# A minibinder interface on a JAB domain-containing protein

The surface that the binder covered on its target, a JAB domain-containing protein, centred on an exposed strand edge, with a hydrophobic loop at one end and polar and charged side chains alongside. The binder, a largely helical protein of 94 residues, laid a short strand against this edge. Every structure and binding effect described here was computed rather than measured.

Target sequence: MIVLPAGLRGMMSAVWIQNNRHWDELAGQNTLTQLLGTGKPTQREYLGCLAGEVTNDTLWVRELLAAADLKQLQFAVAGNCDQVDHFVGTWHTHPYRAGPDGRALKEPGLSALDLETFASARDLVTLVMWDMDSIDVAAKAPDGSVRHPVPLSPR

Starting design: MIEKLVKILEEMKDDEEVYEEADKELNEVLRDFPRKQLRKGYPDDPGYQVHQSPGSALYMIKELAMFPEEDTKKVEKDLLKILKKYRKKYKKRR

Predicted starting complex, target first:
Amino acid sequence: MIVLPAGLRGMMSAVWIQNNRHWDELAGQNTLTQLLGTGKPTQREYLGCLAGEVTNDTLWVRELLAAADLKQLQFAVAGNCDQVDHFVGTWHTHPYRAGPDGRALKEPGLSALDLETFASARDLVTLVMWDMDSIDVAAKAPDGSVRHPVPLSPR
Amino acid sequence: MIEKLVKILEEMKDDEEVYEEADKELNEVLRDFPRKQLRKGYPDDPGYQVHQSPGSALYMIKELAMFPEEDTKKVEKDLLKILKKYRKKYKKRR
Repeated sequence: MIVLPAGLRGMMSAVWIQNNRHWDELAGQNTLTQLLGTGKPTQREYLGCLAGEVTNDTLWVRELLAAADLKQLQFAVAGNCDQVDHFVGTWHTHPYRAGPDGRALKEPGLSALDLETFASARDLVTLVMWDMDSIDVAAKAPDGSVRHPVPLSPR
Repeated sequence: MIEKLVKILEEMKDDEEVYEEADKELNEVLRDFPRKQLRKGYPDDPGYQVHQSPGSALYMIKELAMFPEEDTKKVEKDLLKILKKYRKKYKKRR
């Protein structure tokens, strides 16, 4: 069982919103940067680290921590969590993407590449927030095999 | 060349069938590029992770501008070949 408290979910939603904005909302603070950065995407992936603990058969997420060496793109993100004490896994976000007519399309759930990365990592759990209130979860069984999807508990 | 790739793809937007076929094939080429580029310098670090989702070809082509031109030359040529194939199909259907 995976426990992700509502307070941490709220922080994850705020991060998702922050990384799913149109560039114009951010550029108002620097007119010269806005002129030079016209057309840069405001939708990008974010990666963070999860700290917590395992007691019995329950994994408790206790803290969200910043990844080192974070590199964000619209469709990929990279980072390092070696510095995190009590590391239990990672989380990342999927921003909306543009369809052929320019409408926003959602990218639900962990991709095949996300699951491939998770399978070879030391993570016990990995999460993706793919909409403001939508999370998909994979976890490792005791034998190391990947289980997906896995339900979350708020408590 | 990125501007040229974007222009060709956008010219085909009004033929949804051709556009979606092109998007799928372009994505097959684009899928591995960001992961490989982001992993440079960290190939064997167990704590360094790269996560990736599918994106529209249009956005992923625009994102190539975030990388040095010397790193994107090959993939840009491959994308141009695909786009020229679909542009021919697009023009025949008009």

Binder residues Gln49, His51 and Ser53 paired through their backbones with target Gly79, Val77 and Phe75, while the binder's second and third helices reached the surrounding surface. Each trial introduced one mutation into the template, meaning the best design up to that point.

## The helical flanks and the end of the strand

Trial 1 changed Arg31 to Gln in the binder's second helix, and predicted binding was essentially unchanged. The arginine had rested against target Leu113, which the glutamine only grazed, while binder Ser53 gained a hydrogen bond to target Arg97. The mutation was not retained.

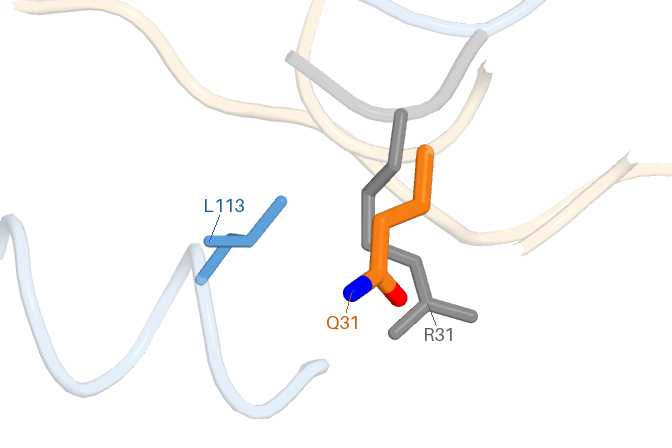
Binder Arg31 to Gln beside target Leu113, with the old side chain in gray, the new one in orange and the target in blue. Throughout, dashed lines are the polar contacts of just the one model drawn; the text counts only contacts that most of the models share.

In trial 2, Pro54 to Gln, in the loop following the binder's strand, the predicted effect was neutral. The proline's contact with target Glu107 gave way to a backbone hydrogen bond with target Arg97, apparently an even exchange, and the template stayed as it was.

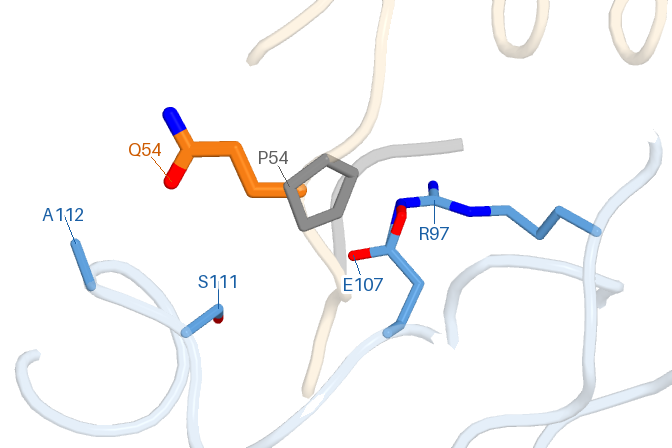
Binder Pro54 to Gln, with target Arg97, Glu107, Ser111 and Ala112.

Trial 3, Arg35 to Glu in the second helix, neither improved nor worsened the modelled interface and was not kept. A salt bridge to target Glu116 disappeared, and the glutamate found no lasting partner. Either the bridge contributed little, or new hydrogen bonds from binder Tyr42 and Tyr48 to target Asp69 offset its loss.

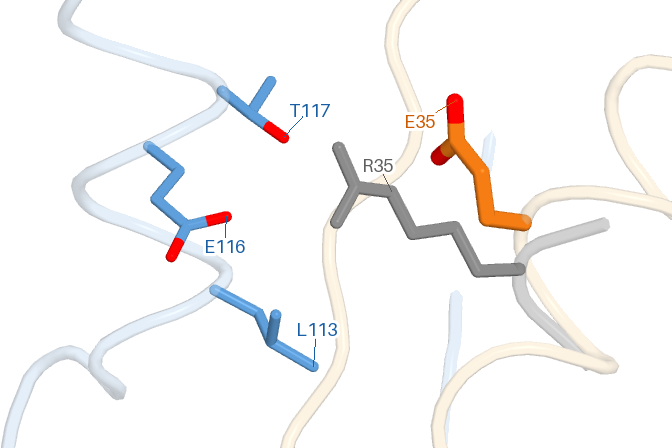
Binder Arg35 to Glu, with target Leu113, Glu116 and Thr117.

Mutating Glu63 to Phe in the third helix, in trial 4, made little difference to predicted binding. The glutamate had lain across target Leu73, Gln74 and Phe75, whereas the ring met only Phe75. An aromatic contact may have compensated for the narrower coverage, and the starting design remained the template.

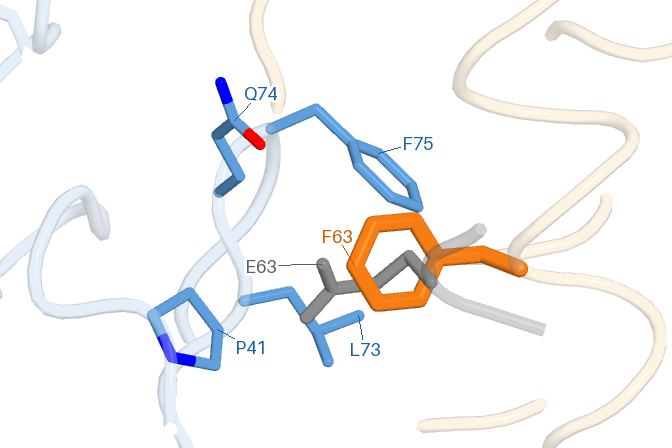
Binder Glu63 to Phe, with target Pro41, Leu73, Gln74 and Phe75.

Trial 5 changed Pro54 to Arg and was predicted to strengthen binding greatly. Where the proline had touched target Glu107, the arginine lay against target Arg97. Elsewhere, binder Tyr48 gained a hydrogen bond to the backbone of target Asp69, and binder Tyr59 a backbone hydrogen bond to target Gln74. Arginines can stack their flat guanidinium groups despite their like charge, especially near acidic residues, which might explain an advantage over glutamine, although the contacts do not fully account for so large a gain. Arg54 was carried forward.

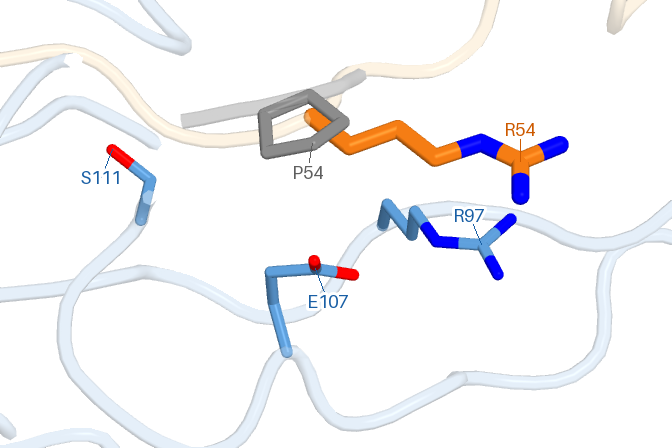
Binder Pro54 to Arg, with target Arg97, Glu107 and Ser111.

## The rim and the paired strand

With Lys62 to Tyr in the third helix, trial 6, the modelled interface deteriorated. The lysine had lain against target Asn30 and Thr31, while the tyrosine reached Leu32 and Leu35 instead. A flexible, charged side chain may have suited this polar rim better than a ring did, even with leucines within reach.

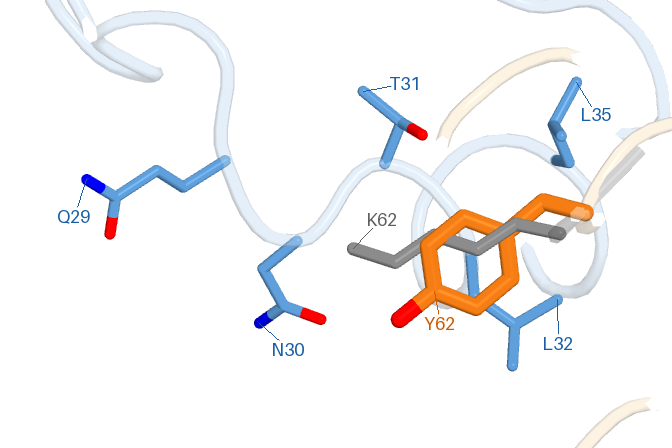
Binder Lys62 to Tyr, with target Asn30, Thr31, Leu32 and Leu35.

Trial 7, Gly47 to Pro in the loop preceding the strand, had a negative predicted effect. The glycine had merely skirted target residues Gly79 through Asp82. The proline pressed against Asp82, and binder Asp45 lost its hydrogen bond to target Asn80, suggesting that the rigid ring had altered the loop's shape.

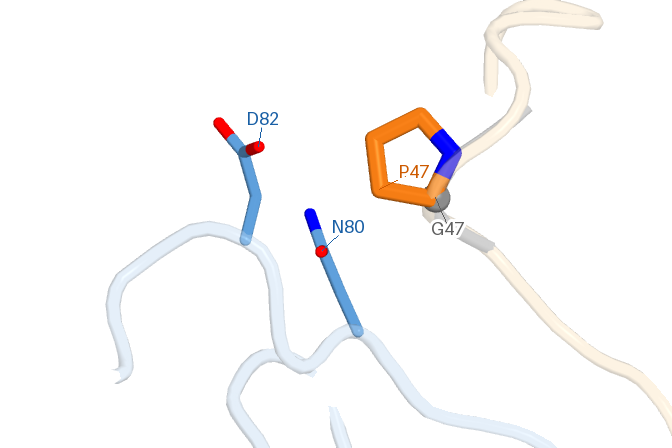
Binder Gly47 to Pro, with target Asn80 and Asp82.

Within the strand, Gln52 to Arg in trial 8 was predicted to weaken binding substantially. Both residues touched target Ala76 and Leu113 and made backbone hydrogen bonds with Ser111 and Asp114. However, binder Arg54 lost its packing against target Arg97, and binder Ser56 its hydrogen bond to target Ala98. A further positive charge so near Arg54 may have disturbed the adjoining loop.

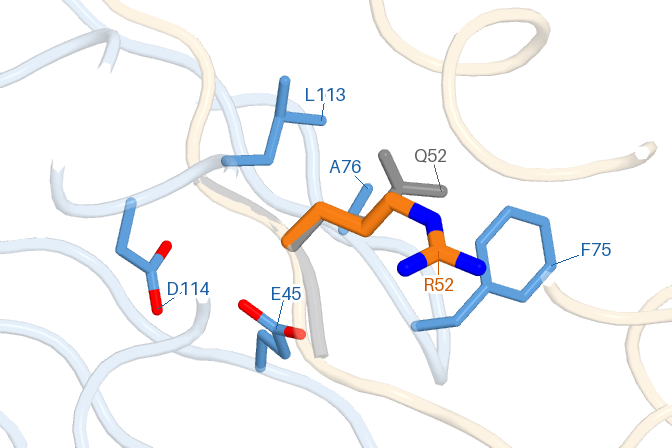
Binder Gln52 to Arg, with target Ala76, Leu113 and Asp114.

## Around target Leu73, Phe75 and Ala98

In trial 9, Phe67 to Leu just beyond the third helix, the predicted effect was strongly negative. The phenylalanine had leaned on target Leu73, and the variant could not be placed reliably on the target, so its contacts were unknown. The larger ring was possibly needed to cover that leucine.

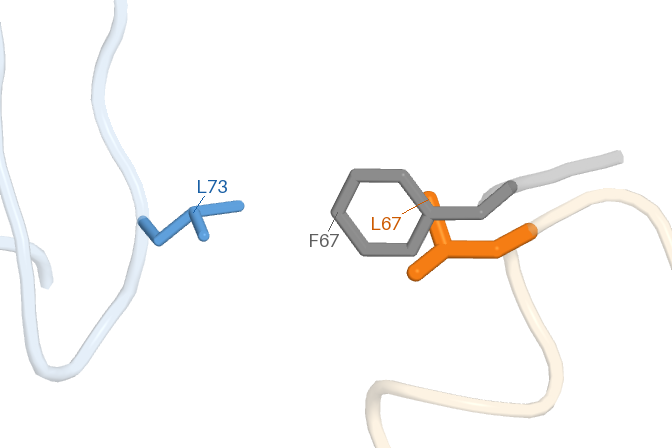
Binder Phe67 to Leu, with target Leu73.

Trial 10 changed Ser56 to Asp in the loop after the strand, and the modelled interface deteriorated sharply. The aspartate preserved the serine's hydrogen bond to the backbone of target Ala98, touched Phe75 and formed a salt bridge with Arg97. Binder Arg54, however, no longer lay against Arg97, so the new bridge may have come at the price of crowding the loop.

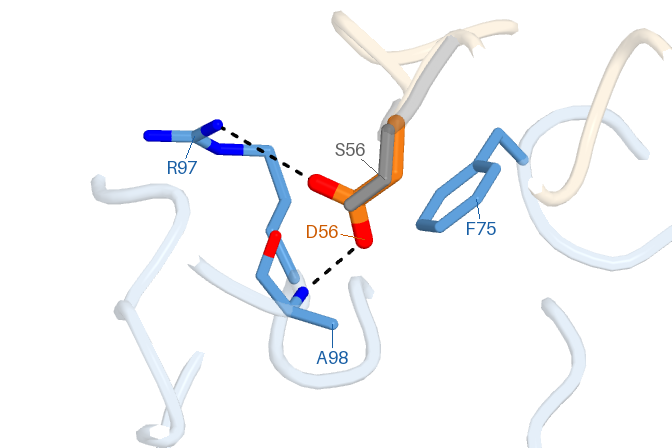
Binder Ser56 to Asp, with target Phe75, Arg97 and Ala98.

Gln52 to Met, in trial 11, left predicted binding about the same and was not adopted. Methionine reproduced the glutamine's contacts with target Ala76 and Leu113 and its backbone hydrogen bonds. Unlike arginine, it also left the adjoining loop's contacts intact, suggesting that the position tolerated an uncharged side chain of similar length.

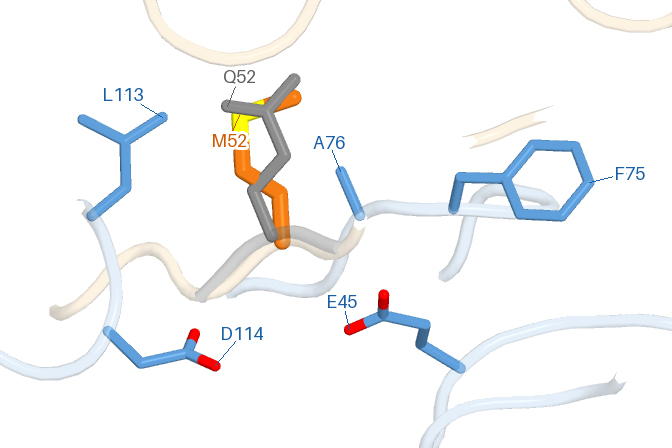
Binder Gln52 to Met, with target Ala76, Leu113 and Asp114.

Trial 12, Glu63 to Met, was predicted to weaken binding greatly. In this template the glutamate touched target Leu73 and Gln74 and hydrogen-bonded to the Gln74 backbone, whereas methionine met only Phe75. Binder Arg54 also lost its packing against target Arg97, and binder Ser56 its bond to target Ala98. Phenylalanine had been tolerated here before Arg54 was introduced, so the cost may have depended on the template or on methionine itself.

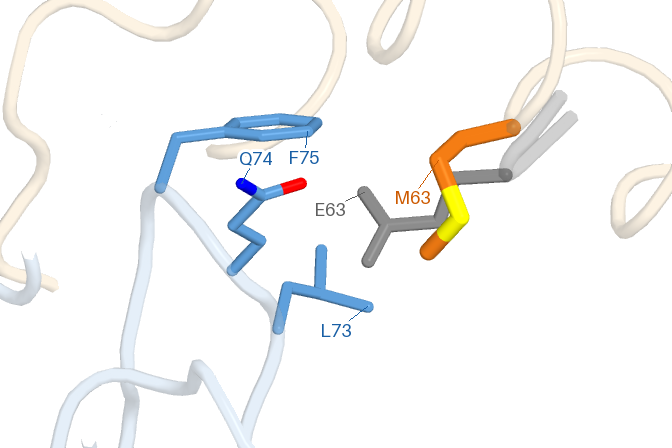
Binder Glu63 to Met, with target Leu73, Gln74 and Phe75.

For Ser56 to Asn, trial 13, the predicted effect was large and negative. The hydrogen bond to target Ala98 survived and a contact with target Phe75 was added, so the contacts offered no clear explanation. Because asparagine is neutral, size seemed a likelier shared problem at this position than charge.

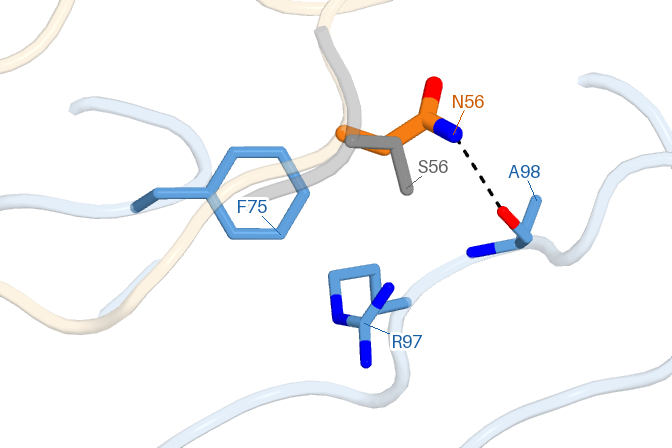
Binder Ser56 to Asn, with target Phe75, Arg97 and Ala98.

When trial 14 changed Ser53 to Asn, immediately after the strand, the modelled interface deteriorated markedly. Backbone pairing with target Phe75 persisted, but the serine's hydrogen bonding to target Glu45 was replaced by a bond to His94 and contact with Glu107. Binder Ser56 also lost its bond to target Ala98. The small hydroxyl probably fitted against Glu45 in a way that the longer amide could not.

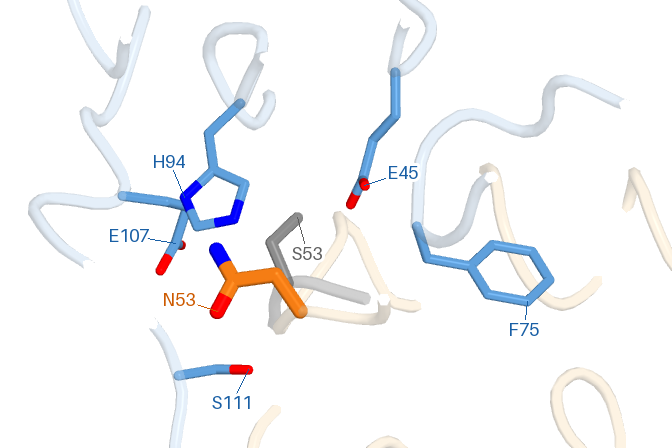
Binder Ser53 to Asn, with target Glu45, Phe75, His94 and Glu107.

Ser56 to Trp, in trial 15, was predicted to weaken binding severely. The indole reached target Pro100 and Leu105, but the hydrogen bond to Ala98 was lost and binder Arg54 parted from target Arg97. Acidic, neutral polar and aromatic replacements had all fared poorly, consistent with a site suited to a small residue.

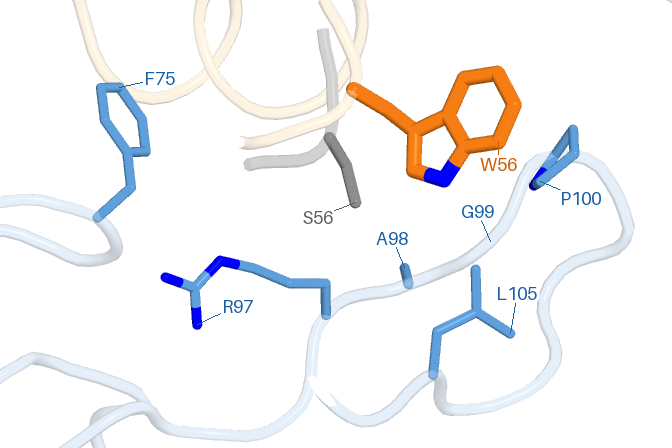
Binder Ser56 to Trp, with target Arg97, Ala98, Pro100 and Leu105.

## The second helix against target Leu73 and Ala76

Trial 16 changed Pro34 to Gln, and the modelled interface improved. The proline had only brushed target Leu73 and Ala76, whereas the glutamine settled against Leu73. Its longer reach may have helped, as may the restoration of a backbone amide hydrogen within a helix. Gln34 joined Arg54 in the template.

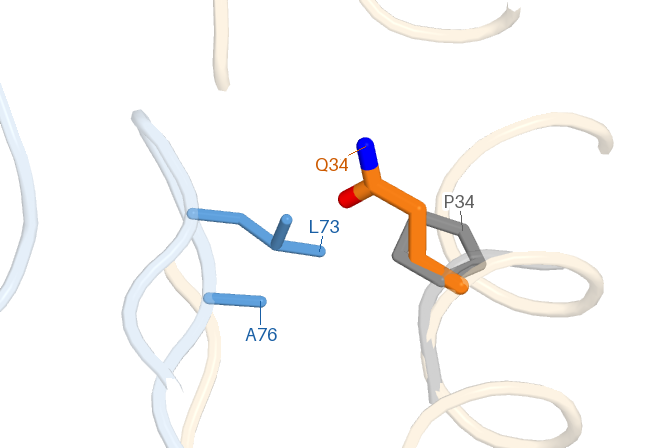
Binder Pro34 to Gln, with target Leu73 and Ala76.

One helical turn further on, Leu38 to Lys in trial 17 had a strongly negative predicted effect. The leucine had nestled among target Lys71, Leu73, Ala76 and Ala78, and no dependable binding arrangement emerged for the variant. A positive charge was presumably ill suited to a largely nonpolar patch bordered by another lysine.

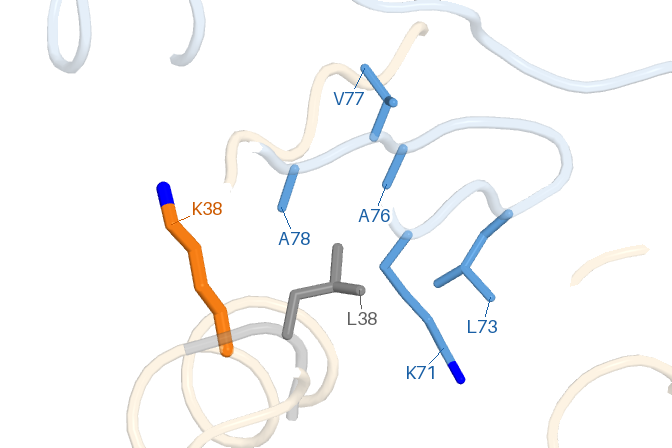
Binder Leu38 to Lys, overlaid on the template's pose, with target Lys71, Leu73, Ala76, Val77 and Ala78.

## The interface as a whole

The best design combined Pro54 to Arg with Pro34 to Gln. Its interface was modelled with confidence, and its predicted binding was far better than that of the starting design.

Final design: MIEKLVKILEEMKDDEEVYEEADKELNEVLRDFQRKQLRKGYPDDPGYQVHQSRGSALYMIKELAMFPEEDTKKVEKDLLKILKKYRKKYKKRR

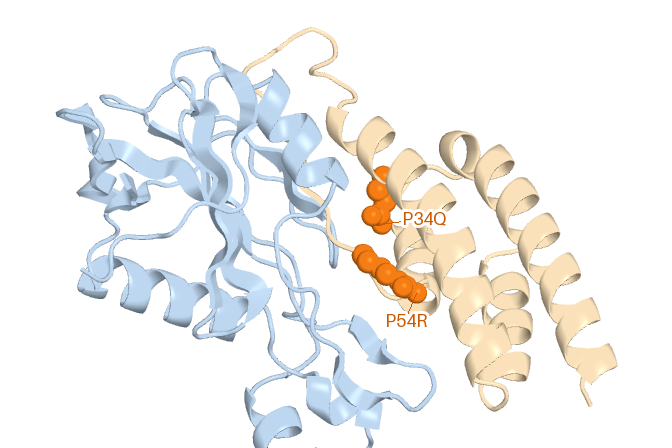
The final complex, with the target in pale blue, the binder in pale orange and the mutated side chains, Gln34 and Arg54, as orange spheres.

The predictions favored a binder that paired residues 49 to 53 with the target's edge from Phe75 to Gly79. Binder Gln49 and His51, although never varied, added hydrogen bonds to target Asp123 and Asp114. Position 52 accepted glutamine or methionine. In the following loop, the preferred residues were serine at 53 facing target Glu45, arginine at 54 against target Arg97, and serine at 56 bonded to the backbone of target Ala98. Around target Leu73, the models favored hydrophobic binder residues Leu38 and Phe67, together with Gln34 and, in the Arg54 template, Glu63. Binder positions 31 and 35 tolerated the replacements tried.

The predictions argued against enlarging binder Ser53 or Ser56, placing a positive charge at 38 or 52, shrinking Phe67, or introducing proline at 47, tyrosine at 62 or methionine at 63. Preserving the close fit of the loop after the strand appeared to matter more than adding contacts to it.